The target is an MmcQ/YjbR family DNA-binding protein from Amycolatopsis suaedae.

Target sequence: MPTIDDVRDLSLALPDTTEGTHFRMPSFEVGGKHFAVVQKGKNRVLLYLAESDGRSAIAKDPQAVSESIRRDKWEGVWVDLSSVKAPTLKKLVTLAHKTKSG

Starting nanobody, numbered sequentially along the chain: QVQLVESGGGLVQPGGSLRLSCAASRSVSDFYYYGWYRQAPGKERESVASHNAYGDTYYADSVKGRFTISRDNAKNTVYLQMNSLKPEDTAVYYCTTALDADSELSWGQGTQVTVSS

The predicted pose of the binder on its target:
């Protein structure tokens, strides 16, 4: 099963990625924009996917991938590291990075 | 913009307790982040306690087990309960919040806490 360290390794392997914190959560950024934020206490990562990509990811793996909506606005998807398979995590982290690259 | 007003500071003896209040100009359930920072003379401002929209609560190691952050949604108020106070807790305490993930922090004016014999 993927770990928080795997999220870190996958993220830092992507071009121009830096590690930081976002309100006490480990974060991974490209061009000053967060594309992944880790919630350690629930063993999950928030990936800032575009809504269409996020909805597609949820449909493919609804047990591991769920929507994150805050105050009626799409935010991205939560990926449960206890349920997700490693190839899926890598694909979604890569996609979130691409979404925030600019 | 969120307006924040702190209260509850004062002079207290070592081992004593204080409860700080932070009245907010809007529902505290809307906040992405709320917390307490403190700044002692000659030191940098440091985070003391905070809570985020995803349910994480943070405490600085120096206050763990002694301080508790909480909120009362009906009163639009955030609290910091400070027990077993020590002289090194002497500082100005600031309430802070972010409405959204990409918002700048809003800050209160601060309330002085002095722990001295």
């Amino acid at each position: 099963m993927p770990t928080i360290d795997d999220v870190r390794d996958l993220s830092l392997a992507l071009p121009d990625t830096t590690e930081g914190t976002h309100f006490r959560m480990p974060s991974f950024e490209v061009g000053g924009k967060h594309f992944a934020v880790v919630q350690k206490g629930k063993n999950r990562v928030l990936l800032y996917l575009a809504e269409s990509d996020g909805r597609s990811a949820i449909a493919k793996d609804p047990q591991a991938v769920s929507e994150s909506i805050r105050r009626d606005k799409w935010e991205g998807v939560w990926v449960d590291l206890s349920s997700v398979k490693a190839p899926t995590l890598k694909k979604l982290v890569t996609l979130a990075h691409k979404t925030k690259s600019g | 913009q969120v307006q924040l007003v702190e209260s509850g500071g004062g002079l207290v003896q070592p081992g004593g307790s204080l409860r700080l209040s932070c009245a907010a100009s809007r529902s505290v359930s809307d906040f992405y982040y709320y917390g307490w920072y403190r700044q002692a003379p000659g030191k940098e401002r440091e985070s003391v306690a905070s809570h985020n929209a995803y349910g994480d609560t943070y405490y600085a190691d120096s206050v763990k087990g002694r301080f508790t952050i909480s909120r009362d949604n009906a009163k639009n108020t955030v609290y910091l309960q400070m027990n077993s106070l020590k002289p090194e807790d002497t500082a100005v305490y600031y309430c802070t919040t972010a409405l959204d993930a990409d918002s700048e922090l809003s800050w209160g004016q601060g309330t002085q806490v002095t722990v001295s014999s």

All structures and binding effects here are computed rather than measured, so they could be mistaken.

## Trial 1: Y33N, D56T and D100E

The thing to know about Y33N, D56T and D100E is that together they are predicted to weaken binding greatly. In the starting nanobody, Y33 in CDR1 rests against the target's F23, D56 in CDR2 hydrogen bonds to its Q39, and D100 in CDR3 forms salt bridges with its R70 and R71. The mutant has no reliable docked structure, so we cannot tell which change does the damage.

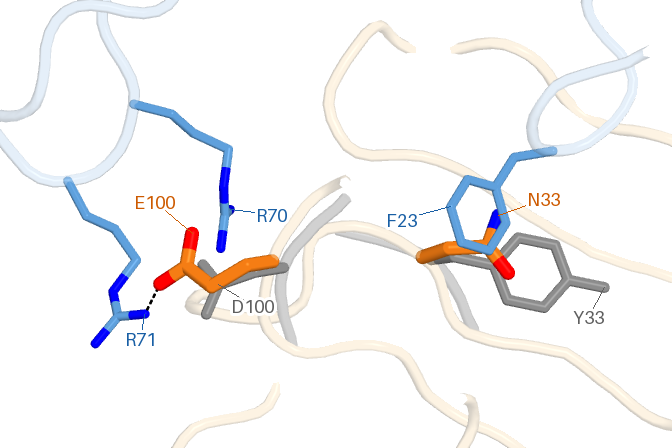
Binder mutations D100E and Y33N with target F23, R70 and R71, showing old side chains in gray, new ones in orange and the target in blue. In every panel, a dashed line is a polar contact in that particular model; the text counts only contacts that most of the models share.

## Trial 2: Y33R

Carrying Y33R alone, the modelled complex appears far less stable than the running best, still the starting design. No dependable binding geometry emerges. A long, charged arginine is probably a poor neighbour for the target's hydrophobic F23, especially on a surface already rich in arginines.

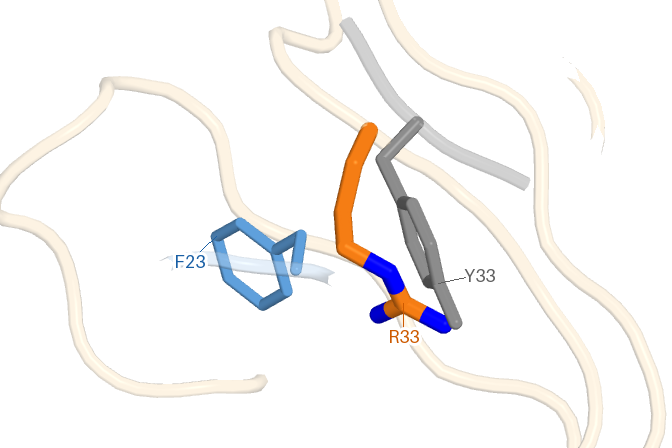
Y33R on the binder, with target F23.

## Trial 3: Y32W

The binder is altered by Y32W in CDR1, and its predicted grip stays about as it was. Tyrosine hydrogen bonds to the target's H22 and lies against H22, F23 and R70, whereas tryptophan contacts F23 and M25. Elsewhere, binder N52 meets target M25, and binder Y58 and A101 gain hydrogen bonds to target R24 and H34, respectively. Gains and losses seem to cancel, and the mutation is not kept.

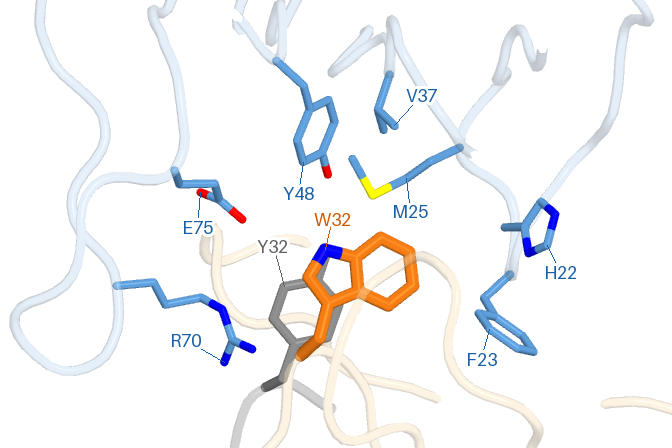
Y32W amid target H22, F23, M25, V37, Y48, R70 and E75.

## Trial 4: G55P

The thing to know about G55P is that it sharply weakens the predicted interaction. This CDR2 glycine only grazes the target's Q39, yet with proline the binder cannot be placed with any certainty. Glycine allows backbone angles that proline forbids, so it may shape the turn that presents its neighbours, Y54 and D56, to Q39.

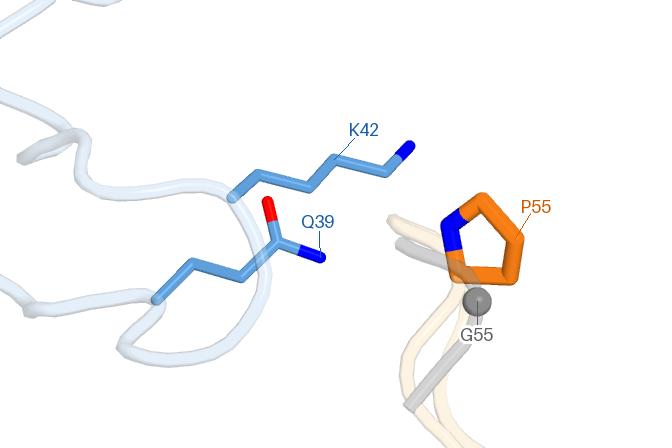
G55P near target Q39 and K42.

## Trial 5: Y33G

Carrying Y33G, the complex is predicted to be more stable, and this design becomes the running best. Removing the ring leaves position 33 hardly in contact with the target's F23. The binder's Y32 loses its hydrogen bond to target H22, but the backbone of binder A101 gains one, and both Y32 and N52 now lean on target M25. Less bulk here may let the surrounding loops settle more comfortably.

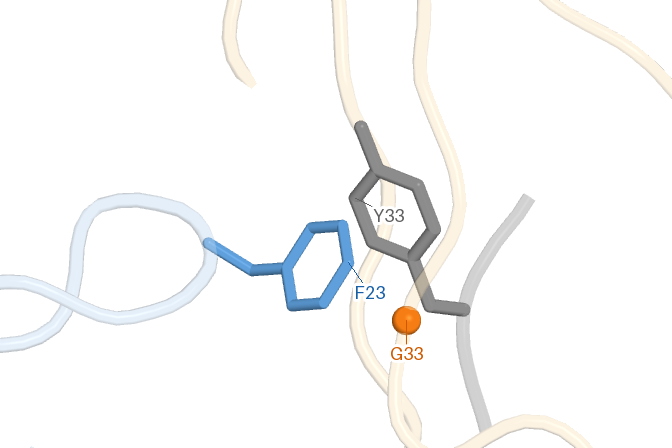
Y33G beside target F23.

## Trial 6: D56S, Y58V and D100F

The binder is altered by D56S, Y58V and D100F. Its computed grip loosens drastically, leaving no trustworthy model of the complex. The original residues engage the target's Q39, R24 and the R70/R71 pair, respectively. Phenylalanine cannot replace D100's salt bridges, which makes it a plausible culprit, but its effect is not separated from the others.

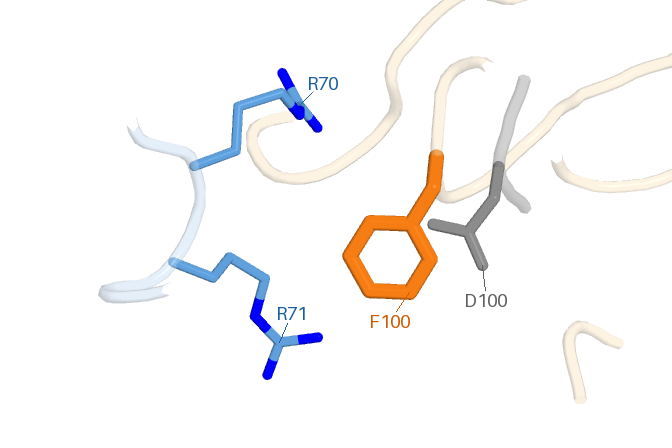
D100F with target R70 and R71.

## Trial 7: L99F

The thing to know about L99F in CDR3 is that it weakens the modelled interaction. The backbone hydrogen bond to the target's R70 survives, and the new ring adds packing against R71. The contacts do not explain the loss, a reminder that touching more of the target need not help.

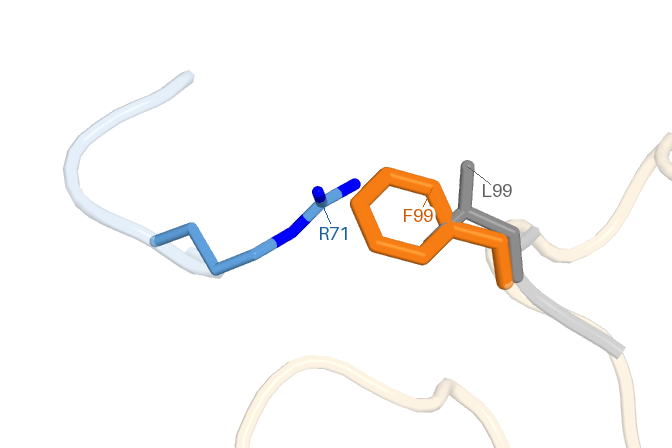
L99F next to target R71.

## Trial 8: Y32F, Y58Q and A101I

Carrying Y32F, Y58Q and A101I, the modelled complex appears more stable, and all three enter the running best. F32 keeps the tyrosine's packing on target H22 and F23 but gives up M25 and R70. Q58 in CDR2 still lies along the target's R24, and its amide adds a hydrogen bond to that residue's backbone.

In CDR3, I101 retains the backbone hydrogen bond to target H22 and loses the one to H34, while its larger hydrophobic side chain nestles against H22, H34 and Y48. The binder's D30, S47 and S50 also gain hydrogen bonds to target R71, R24 and F23, respectively. This trial alone cannot divide the credit among the mutations.

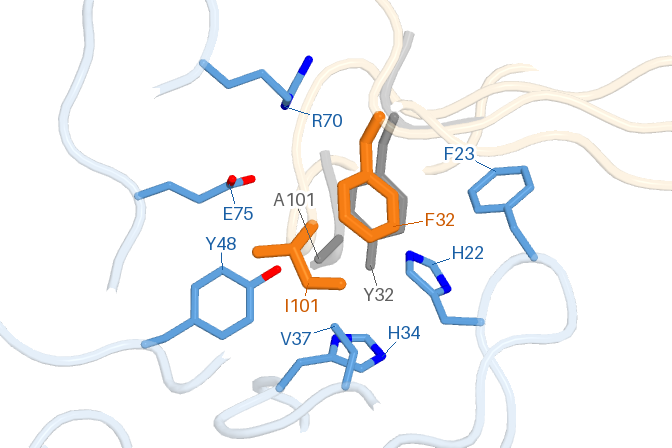
Y32F and A101I among target H22, F23, H34, V37, Y48, R70 and E75.

## Trial 9: G33Y, D102S and S103E

The binder is altered by G33Y, D102S and S103E, and its predicted hold becomes much looser. The restored tyrosine sits against the target's F23 again, while E103, replacing a serine with no consistent contact, only brushes F23.

D102 in CDR3 has more to lose: packing on target K33, hydrogen bonds to H34 and a salt bridge with K100. Serine keeps only a faint touch on H34. That loss may matter, but the trial also reverses the favorable Y33G, so the cause remains uncertain.

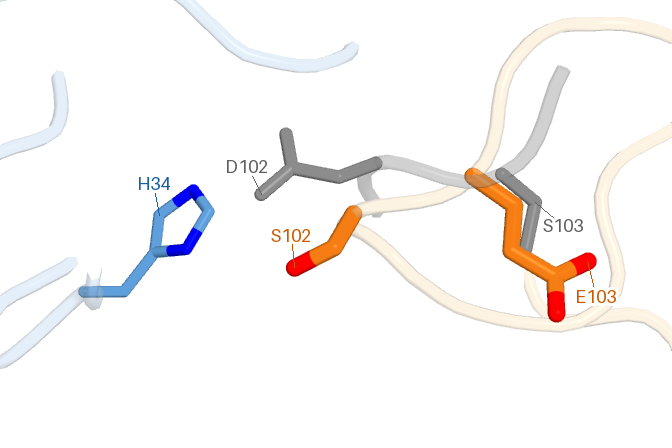
D102S and S103E with target H34, the old binder overlaid on the new pose.

## Trial 10: F32Y

The thing to know about F32Y is that it weakens predicted binding. Tyrosine keeps the contacts with target H22 and F23 and adds M25 and R70, yet does worse. Its hydroxyl may be partly buried without a good hydrogen-bonding partner. This single reversal suggests that phenylalanine contributes to the gain in trial 8.

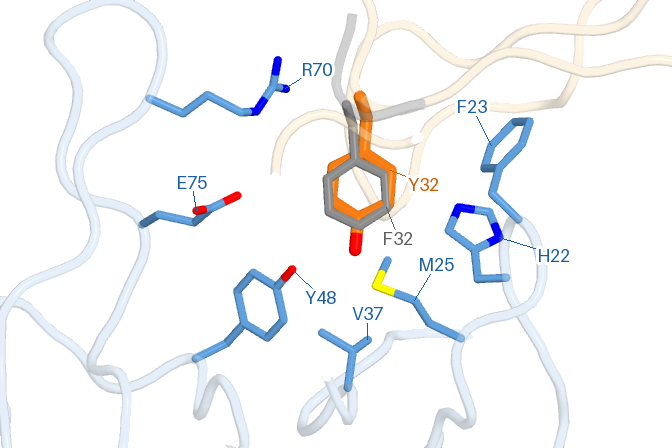
F32Y amid target H22, F23, M25, V37, Y48, R70 and E75.

## Trial 11: L99D

Carrying L99D, the computed complex appears less stable than the running best. An acid near the target's R70 and R71 sounds attractive, but no salt bridge forms. The backbone hydrogen bond to R70 remains, and leucine's packing on R71 disappears. Taken with L99F, this suggests that a medium-sized aliphatic side chain fits better than either a charge or a ring.

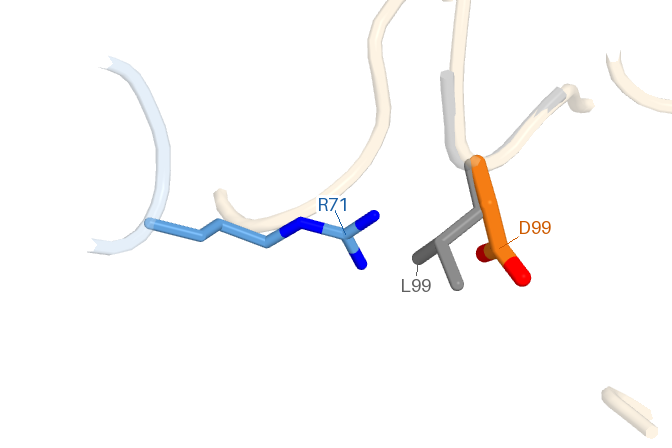
L99D next to target R71.

## Trial 12: D30K, Y34H and T97D

The binder is altered by D30K, Y34H and T97D, which greatly loosens its modelled grip. Binder positions 34 and 97 only skim the target's F23, before and after. In CDR1, K30 keeps a backbone hydrogen bond to target R70 but loses the one to R71, and binder Q58 loses its bond to the backbone of target R24. Replacing an acid with a base beside two arginines is probably unfavorable, though the other mutations could also disturb the nanobody's structure.

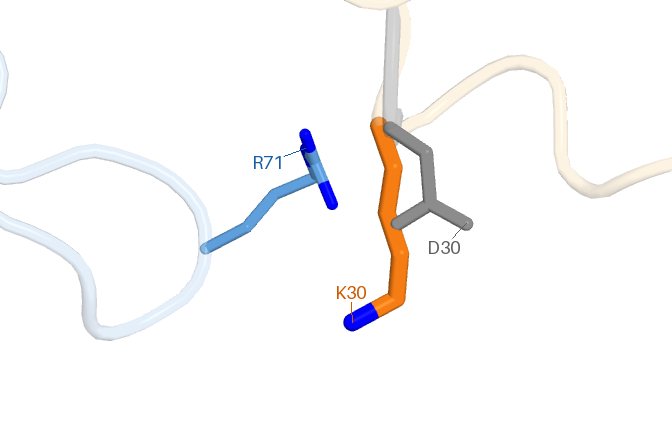
D30K beside target R71.

## Trial 13: D56H

The thing to know about D56H is that it is expected to weaken binding severely. Histidine preserves the hydrogen bond and packing with the target's Q39 and reaches on to G41 and K42. However, binder Y54 loses its backbone hydrogen bond to Q39. The larger side chain may nudge CDR2 out of place, and it also removes a negative charge near the target's K42.

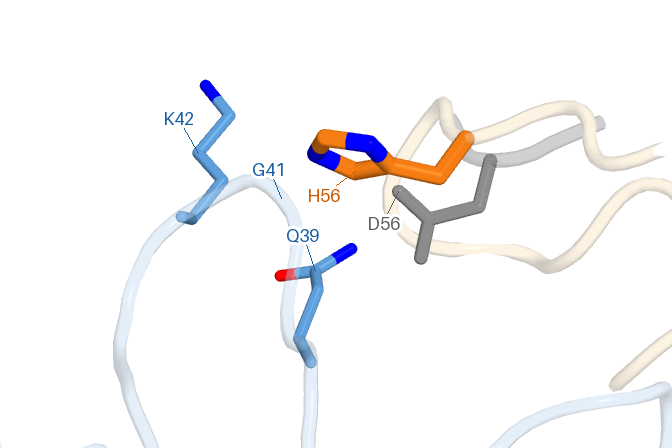
D56H with target Q39, G41 and K42.

## Trial 14: Y59F

Carrying Y59F, the modelled complex appears about as stable as the running best. This CDR2 residue hydrogen bonds to the target's R24 through its backbone, which phenylalanine does equally well. The hydroxyl seems dispensable, but removing it brings no clear gain, so tyrosine stays.

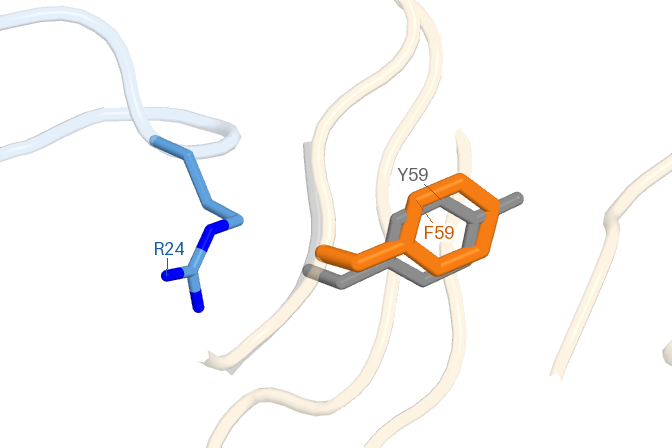
Y59F near target R24.

## Trial 15: F32Y, Y54G and D56G

The binder is altered by F32Y, Y54G and D56G. Its predicted grip is far looser, and no convincing bound arrangement is found. Y54 in CDR2 normally fits against target M25, L46, E75 and W78, with hydrogen bonds to E75 and, through its backbone, Q39. The glycines remove that ring and D56's side-chain bond to Q39, and probably make the loop floppier. F32Y is already unfavorable alone, so the blame cannot rest on one mutation.

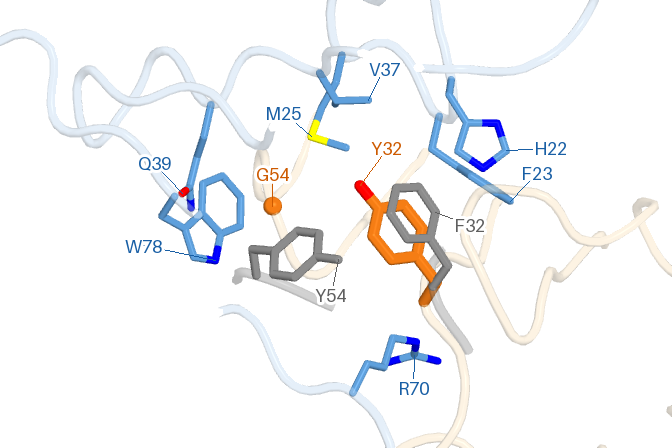
Y54G and F32Y among target H22, F23, M25, V37, Q39, R70 and W78.

## Trial 16: D56Y

The thing to know about D56Y is that it greatly weakens the computed interaction. Tyrosine lies against target Q39 and G41 and hydrogen bonds to the G41 backbone, but gives up the bond to Q39. Binder Y54 again loses its backbone bond to Q39, as does binder D30 to target R71. The echo of D56H suggests that a ring here disrupts the way CDR2 holds Q39.

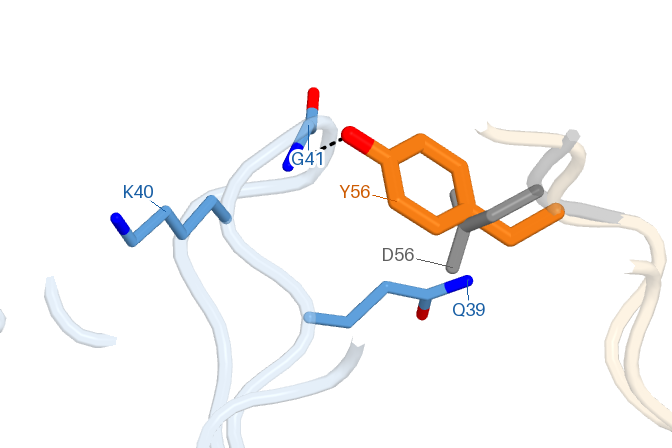
D56Y with target Q39, K40 and G41.

## Trial 17: A53D

Carrying A53D in CDR2, the complex is predicted to be far less stable. Alanine scarcely reaches the target's R70, and aspartate forms a salt bridge with it. Meanwhile, binder D30 and Y59 lose backbone hydrogen bonds to target R71 and R24, and binder L99 no longer rests on R71. The new ion pair may shift the fit at a cost greater than its benefit.

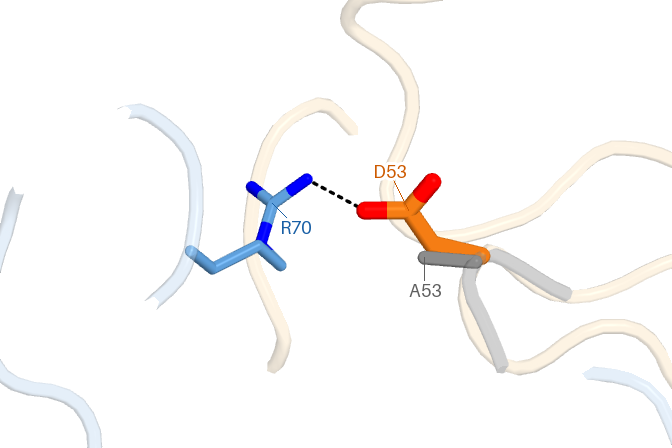
A53D beside target R70.

## Trial 18: F32A, Y54L and L99N

The binder is altered by F32A, Y54L and L99N, and its predicted hold is much looser, with no credible docked structure. Alanine removes the ring that meets target H22 and F23, leucine cannot make Y54's hydrogen bond to target E75, and asparagine replaces a hydrophobic contact with target R71 by a polar group. Any or all of these could be responsible.

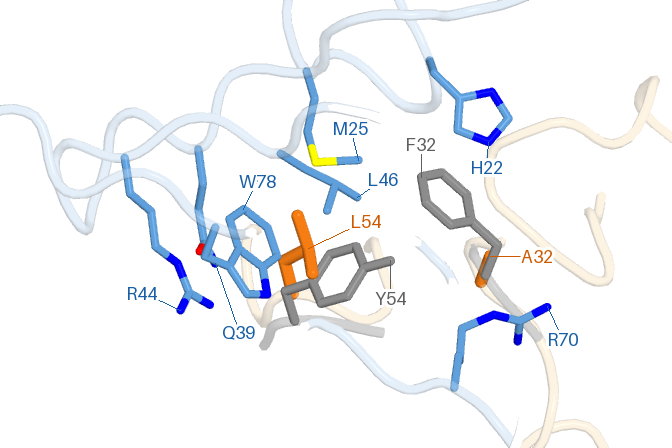
Y54L and F32A among target H22, M25, Q39, R44, L46, R70 and W78.

## What this target wants

The best design overall comes from trial 8 and carries Y32F, Y33G, Y58Q and A101I. It is predicted to bind far better than the starting nanobody, with a confidently modelled interface.

Final sequence: QVQLVESGGGLVQPGGSLRLSCAASRSVSDFFGYGWYRQAPGKERESVASHNAYGDTQYADSVKGRFTISRDNAKNTVYLQMNSLKPEDTAVYYCTTALDIDSELSWGQGTQVTVSS

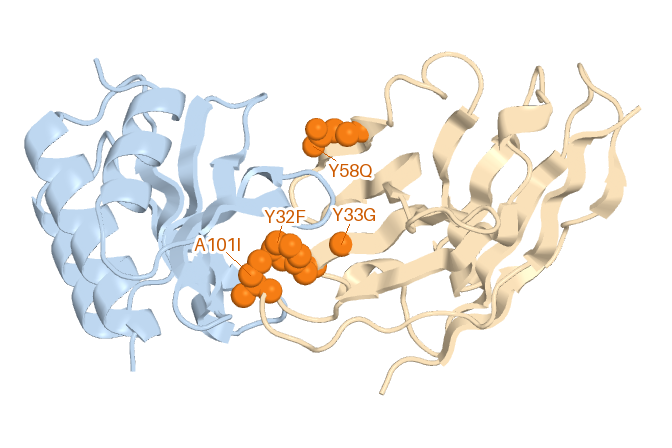
The final complex, with the target in pale blue, the binder in pale orange and side chains that differ from the start as orange spheres.

Around the target's H22 and F23, the predictions favor phenylalanine at binder position 32 and glycine at 33. The best design also has a hydrophobic isoleucine at 101 against target H22, H34 and Y48, and a hydrogen-bonding glutamine at 58 along target R24, though neither is tested alone.

In CDR2, the models favor keeping A53 small, G55 flexible and D56 compact and acidic beside the target's Q39. The aromatic Y54 appears to anchor the loop against target M25, L46, E75 and W78. In CDR3, they favor an aliphatic L99 beside target R71, with D100 paired to target R70 and R71 and D102 to target K100. The case for Y54, D100 and D102 rests on their contacts and on combined mutations.

The predictions argue against arginine at binder position 33, aspartate at 53 or 99, proline at 55, rings at 56 or 99, and probably a positive charge at 30. Even on this arginine-rich surface, they favor preserving the existing fit and backbone hydrogen bonds over adding a salt bridge or extra contact that disturbs them.